# Mutating a nanobody against an acyl carrier protein

An asparagine on a helix of the acyl carrier protein from *Photorhabdus luminescens* offers a side chain that can both donate and accept hydrogen bonds. The nanobody studied here meets it with the backbone of its CDR3 loop. All structures and effects on binding described below come from computational prediction, not from experiment.

Target sequence: MNQLEIVARESLVASLTISITAQAISLQENMSDAYGLTSLNKVLFITSLCNKMKIDLSRFTEDDLENMRTLGNVIDILSAHAAT

Starting nanobody: QVQLQESGGGLVQAGGSLRLSCTTSGLTSGLNMISWFRQAPGEEREFVGAIVVIWGLTDYADSVKGRFTISRDNAKNTFYLQMNSLKTEDTAVYYCAAIFISPDGSGELYEYWGQGTQVTVSS

Here is the predicted structure of the unmutated complex.
């Protein structure tokens, strides 16, 4: 498991109101449906994650945020940004 | 340190309009979100709406959708809550809150609150 995935799992858990372990998070489930992540808490989660990973949040669009439906989506989108 | 000051509250008749302002000092980098909350006597604090600063994305409580609008002064550290078609149920103390991301890479979010401004809607 790479560093981005580890920090992403931990950051998501910290942004949820339910009790769940980082290991129990599915990369494939919709975060709102499965874990109750609200639209505003999703913004806070992504802000915190990007801050920890030294990724510039201003390089993402509102469409990028919309496409971050699963934790796997978040990881893929952030990985693609870091590669360029 | 960031400080928030609400203004624009007052007495207004039902069906009327009022614009609240949230003026911030020390608001430079790291501002993530401005939110409005309200609290009526004996009630819990209620979310009204928020704006995500970087994208201008807004979200509103169902009870105020279509009547309330959040906007930002283009050149200043001031955010507005435009309240139209006011109802007596909108009577409350209105608060603005700001969320900042720490610049140190810890991922920590800090929340600051204003003192509140009273809105009274008479029938």

Numbering is sequential along each chain and follows no antibody scheme. The asparagine is target N51, and the same helical face carries L40, V43, L44, T47 and S48. Nearby, the nanobody's CDR2 covers target L57, S58, F60, T61, E62 and L65. Each mutant is compared with the parent sequence, the best design up to that point, and all mutations are in the nanobody.

## I101Y + S106P

In CDR3, I101 packs against target T47 and N51, while the backbone of S106 hydrogen-bonds to N51. By the model's reckoning, the mutant binds far more weakly than the parent sequence, which is retained.

Y101 touches only T47, and P106 merely grazes target K52. Both positions lose N51, perhaps because tyrosine is too bulky or proline too restrictive for the backbone.

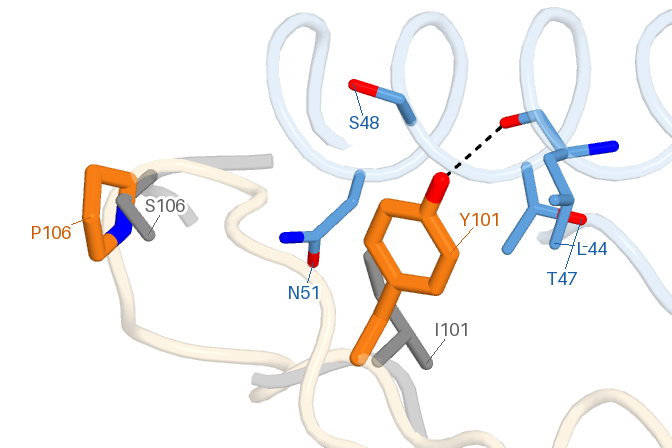
I101Y + S106P near target L44, T47, S48 and N51, with old side chains in gray, new ones in orange and target residues in blue. The close-ups each come from a single predicted structure, whose polar contacts are dashed; only those that persist from model to model count as bonds in the text.

## N32L + G105F

N32 in CDR1 packs against target T47 and hydrogen-bonds to it, while G105 in CDR3 only brushes target N51 and K52. This mutant is predicted to be a stronger binder and becomes the parent sequence.

L32 gives up the hydrogen bond but lies against target V43, L44 and T47. F105 packs on N51 and K54 and adds a backbone hydrogen bond to N51. Burying more nonpolar surface probably helps, although the pair does not reveal each mutation's share.

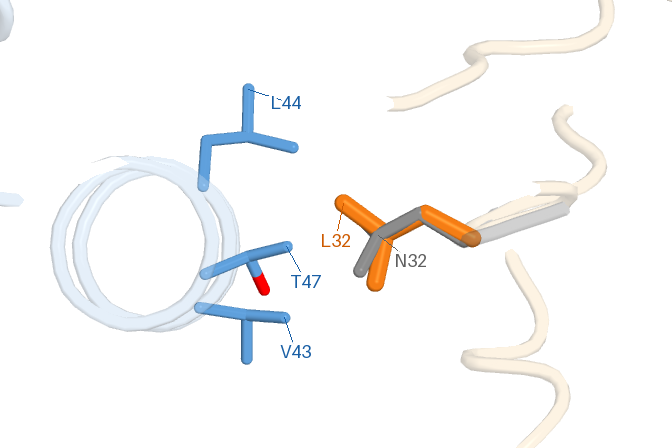
N32L beside target V43, L44 and T47.

## I54L

I54 in CDR2 rests on target L57 and S58. The computed verdict is a roughly equivalent binder, so I54 stays.

Leucine keeps the contact with target L57 and loses S58. The two side chains are nonpolar isomers, and their difference in branching seems to matter little here.

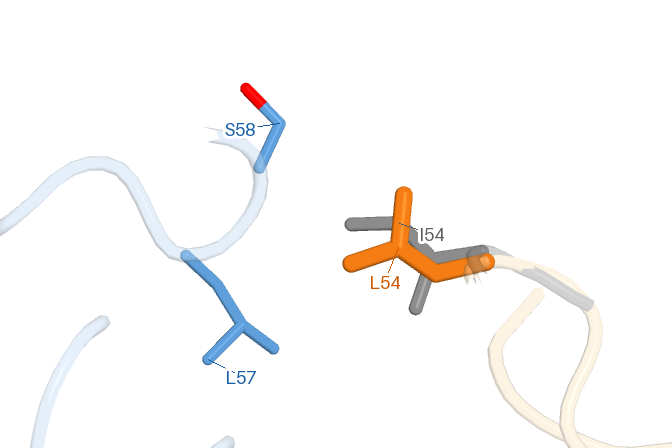
I54L beside target L57 and S58.

## A50V + S106A

A50 in CDR2 touches target L40, and S106 makes its backbone hydrogen bond to target N51. The pair is predicted to be highly unfavorable for binding and is discarded.

The model cannot place this mutant with confidence, so its contacts are unknown. Valine may crowd L40, or the serine hydroxyl may help shape CDR3.

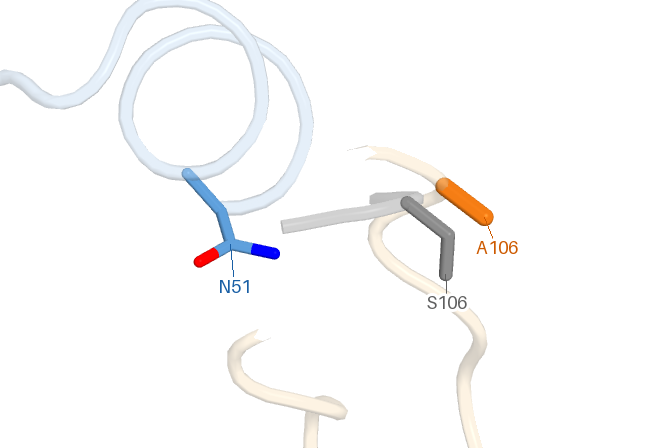
S106A near target N51.

## L32I + I101P

L32 contacts target V43, L44 and T47, and I101 contacts T47 and N51. The model rates the mutant a stronger binder, and it becomes the parent sequence.

I32 now touches only T47, and P101 only N51. Elsewhere in CDR3, S102 gains a further hydrogen bond to N51, and L109 reaches T47. The mutated residues themselves touch less of the target, so the benefit may come from a resettling of the loops.

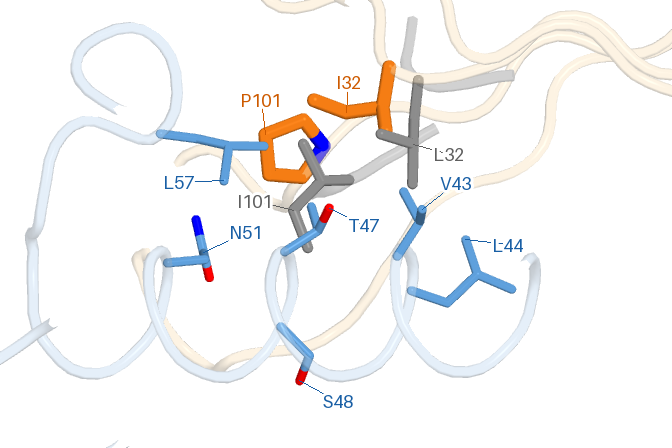
L32I + I101P with target V43, L44, T47, S48, N51 and L57.

## F105I

F105 lies against target N51 and K54. As a variant of the parent sequence, F105I is expected to bind far more weakly, so phenylalanine stays.

I105 scarcely reaches K54. P101 also loses its packing on N51, and S102 its hydrogen bonds to that residue. This single mutation suggests that the broad aromatic ring holds its stretch of CDR3 against the helix in a way that a shorter, branched side chain cannot.

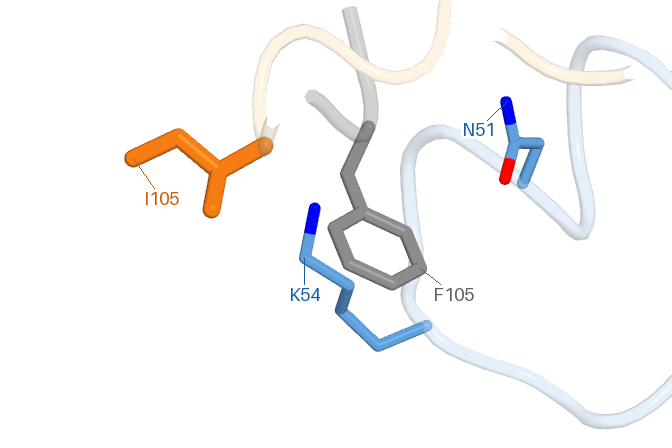
F105I beside target N51 and K54.

## L57V + L109F

The nanobody's own L57, in CDR2, packs on target E62, and L109 in CDR3 covers target L44, T47 and S48. The predicted verdict is an impaired binder, which is not carried forward.

V57 is barely in contact with E62. F109 keeps leucine's partners, but nanobody I99 loses target L44, and S102 loses a hydrogen bond to N51. Valine may be too short, or the ring may displace its neighbors.

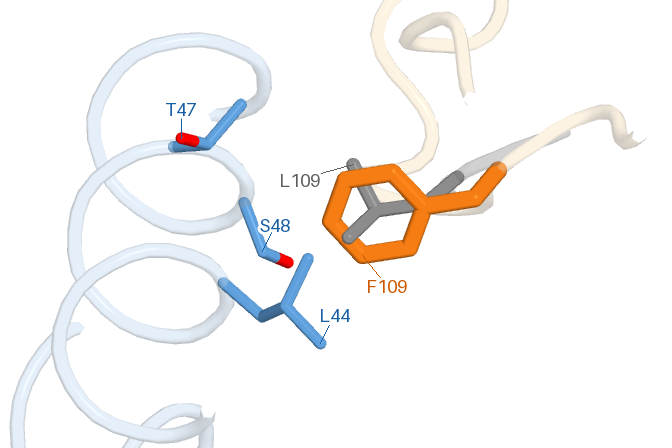
L109F beside target L44, T47 and S48.

## I32L

I32 packs on target T47. Restoring leucine is about neutral for predicted binding, and the parent sequence keeps I32.

L32 likewise touches T47. Nanobody P101 gains T47 while I99 loses L44, possibly an even trade. With proline at 101, either isomer appears to serve at position 32.

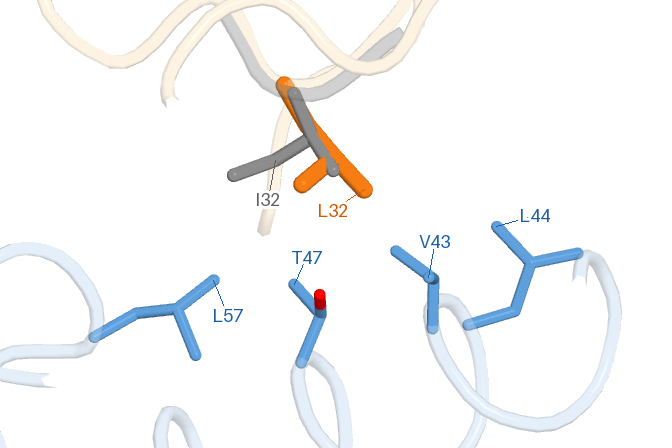
I32L with target V43, L44, T47 and L57.

## F105V + L109D

F105 covers target N51 and K54, and L109 covers L44, T47 and S48. By the model's reckoning, the mutant is a much weaker binder, and neither mutation is kept.

No reliable pose emerges. Valine probably shares the shortcoming of isoleucine at 105, while aspartate would bring a charge against nonpolar L44. Either could account for the loss.

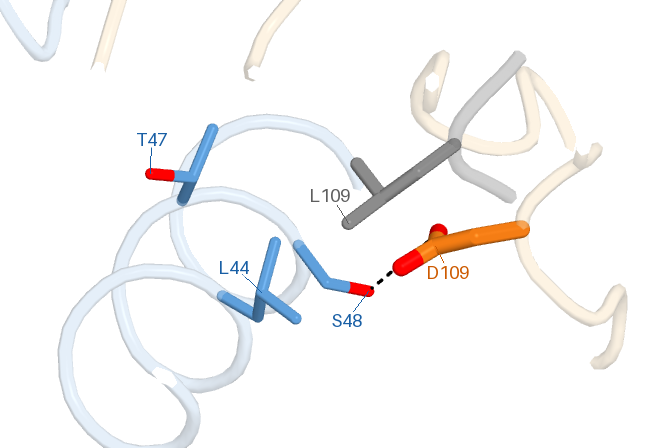
L109D near target L44, T47 and S48.

## D59E

D59 in CDR2 packs on target L40. The mutant is predicted to bind about as effectively as the parent sequence, which remains unchanged.

E59 still touches L40, although S102 loses a hydrogen bond to target N51. Glutamate preserves the negative charge, and there seems to be room for its extra methylene.

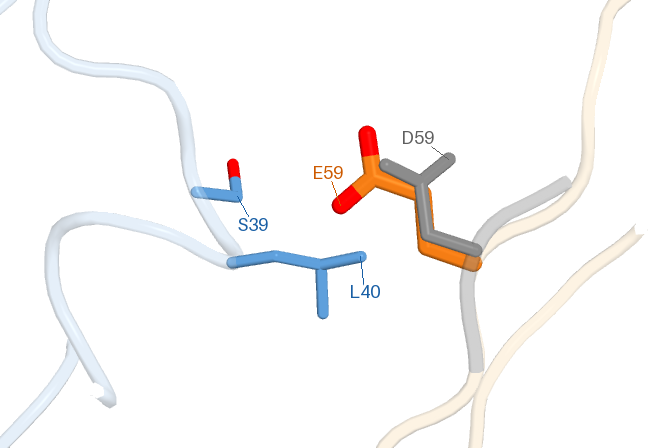
D59E near target S39 and L40.

## L57R + S106Q

Nanobody L57 rests on target E62, and the S106 backbone bonds to target N51. The model's verdict is a severely impaired binder, and the pair is dropped.

R57 forms a salt bridge with E62, but Q106 loses the hydrogen bond and only skims N51 and K52. Nanobody W55 also stops packing on target F60. A new charge pair does not ensure a better interface, and here the disturbances around it probably cost more than it supplies.

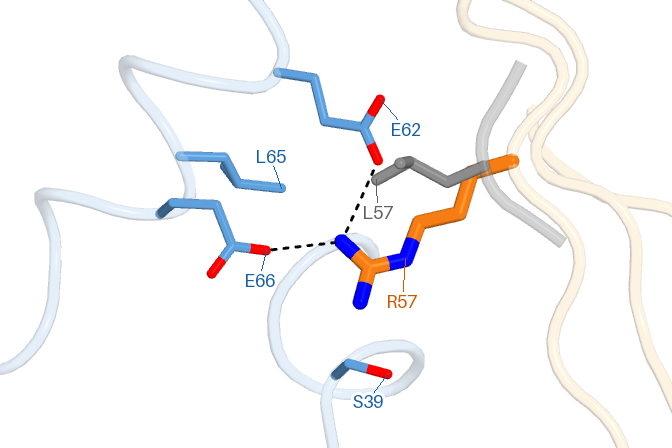
L57R with target S39, E62, L65 and E66.

## D59R + I99Y

D59 touches target L40, and I99 in CDR3 touches target L44. Together the mutations are computed to be strongly unfavorable for binding, so both old residues stay.

R59 contacts target S39 in place of L40, and Y99 hardly meets L44. The larger side chains seem to fit poorly against these leucines, though the charge reversal at 59 may also contribute.

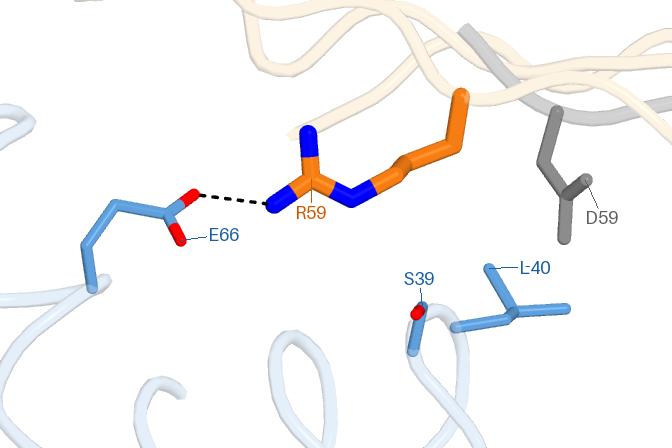
D59R near target S39, L40 and E66.

## W55N + S102N

W55 in CDR2 spans target V43, L57, F60, T61, E62 and L65 and hydrogen-bonds to the F60 backbone. S102 hydrogen-bonds to target N51. The model expects far weaker binding from this mutant, and the parent sequence stands.

The complex has no dependable predicted arrangement. Asparagine is too small and polar to replace an indole ring across such a broad patch, which makes W55N a likely cause, but S102N cannot be excluded.

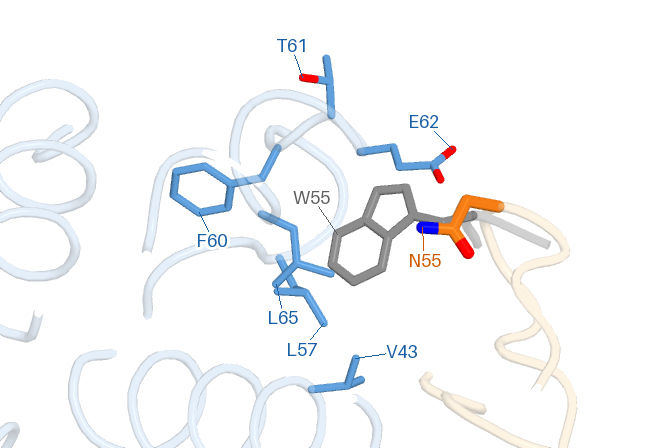
W55N, laid onto the parent sequence's pose, with target V43, L57, F60, T61, E62 and L65.

## M33F + L109F

M33 in CDR1 reaches target L40, V43 and L44, and L109 packs on L44, T47 and S48. This mutant is predicted to be a weaker binder and is set aside.

F33 retains only L44, suggesting that flexible methionine follows the surface better. F109 keeps its partners, but I99 loses L44, P101 loses N51, and S102 loses a hydrogen bond to N51. The I99 and S102 losses echo the earlier L109F mutant, though each also occurs without that mutation.

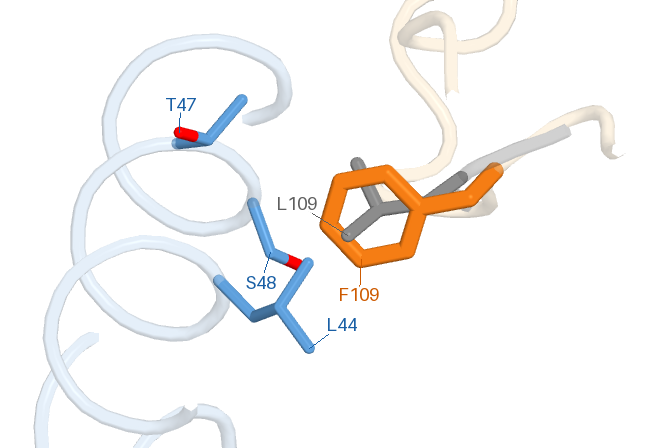
L109F, here paired with M33F, beside target L44, T47 and S48.

## S106G + L109G

S106 bonds to target N51 through its backbone, and L109 lies across L44, T47 and S48. The computed verdict is a greatly impaired binder, so neither glycine is adopted.

The model finds no convincing placement for the mutant. Removing leucine's side chain should forfeit its packing, and the glycines may leave CDR3 too flexible to hold its shape.

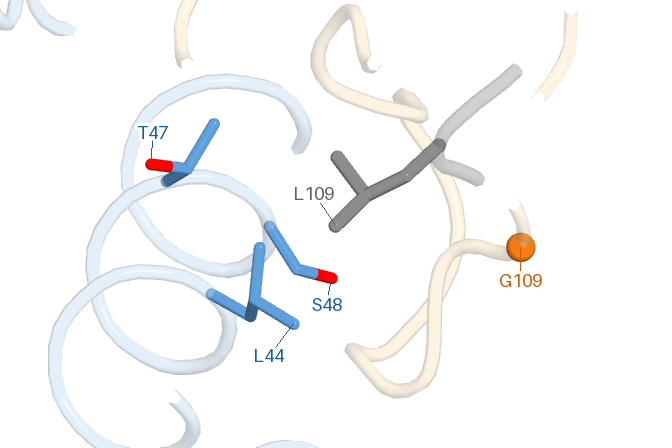
S106G + L109G, laid onto the parent sequence's pose, in a close-up of L109G with target L44, T47 and S48.

## P101I

P101 packs on target N51. Restoring isoleucine is predicted to be favorable for binding, and the mutant becomes the parent sequence.

I101 touches both T47 and N51, and I54 regains target S58, while S102 loses its additional hydrogen bond to N51 and L109 loses T47. Isoleucine's longer reach may help. Yet proline arrived in an improved mutant, and I32L was neutral alongside it. The two positions may depend on each other, as the contacts alone do not explain these results.

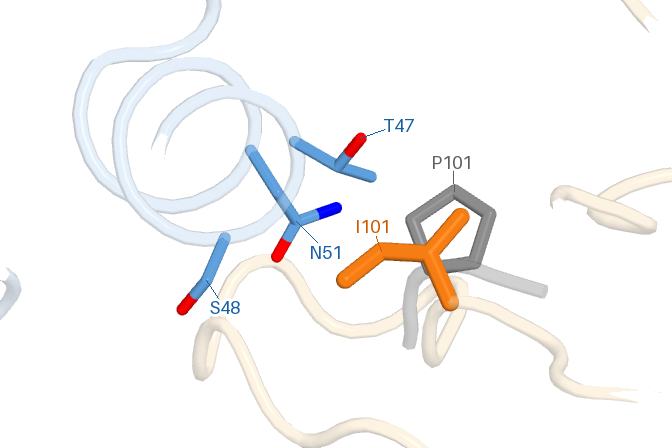
P101I beside target T47, S48 and N51.

## The resulting design

The best design overall is the P101I mutant: QVQLQESGGGLVQAGGSLRLSCTTSGLTSGLIMISWFRQAPGEEREFVGAIVVIWGLTDYADSVKGRFTISRDNAKNTFYLQMNSLKTEDTAVYYCAAIFISPDFSGELYEYWGQGTQVTVSS

It differs from the start only by N32I + G105F. Its predicted binding is far stronger, and its interface is modelled with confidence.

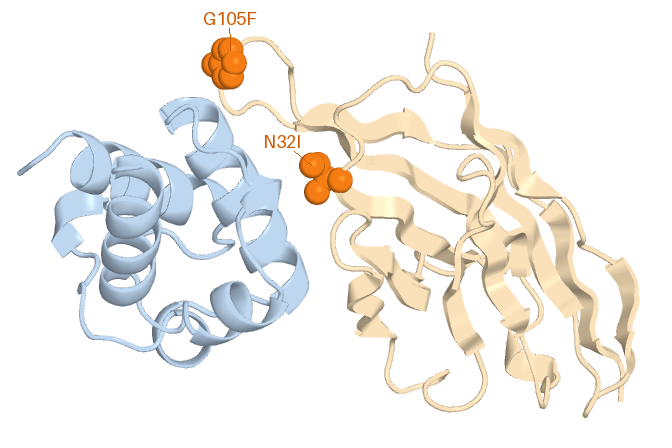
The whole final complex, with the target in pale blue, the nanobody in pale orange and the side chains that differ from the start as orange spheres.

## What the target wants

The predictions favor nonpolar cover along the target helix from L40 to T47. In the nanobody, this comes from isoleucine at 32, flexible M33, small A50, and aliphatic I99, I101 and L109, joined by F47 and V52. At target N51, they favor backbone hydrogen bonds from nanobody S102, S106 and G107, with the aromatic ring of F105 lying over N51 and K54. On the neighboring patch, W55 supplies broad packing and a hydrogen bond to the target F60 backbone. Conservative exchanges appear tolerated at nanobody positions 54 and 59.

The clearest change to avoid is a smaller, branched residue at 105. The predictions also disfavor every mutant that replaces S106, W55 or L109, or puts an aromatic ring at 33, 99 or 101. Those changes were tested only in pairs, so the individual cost of each remains uncertain.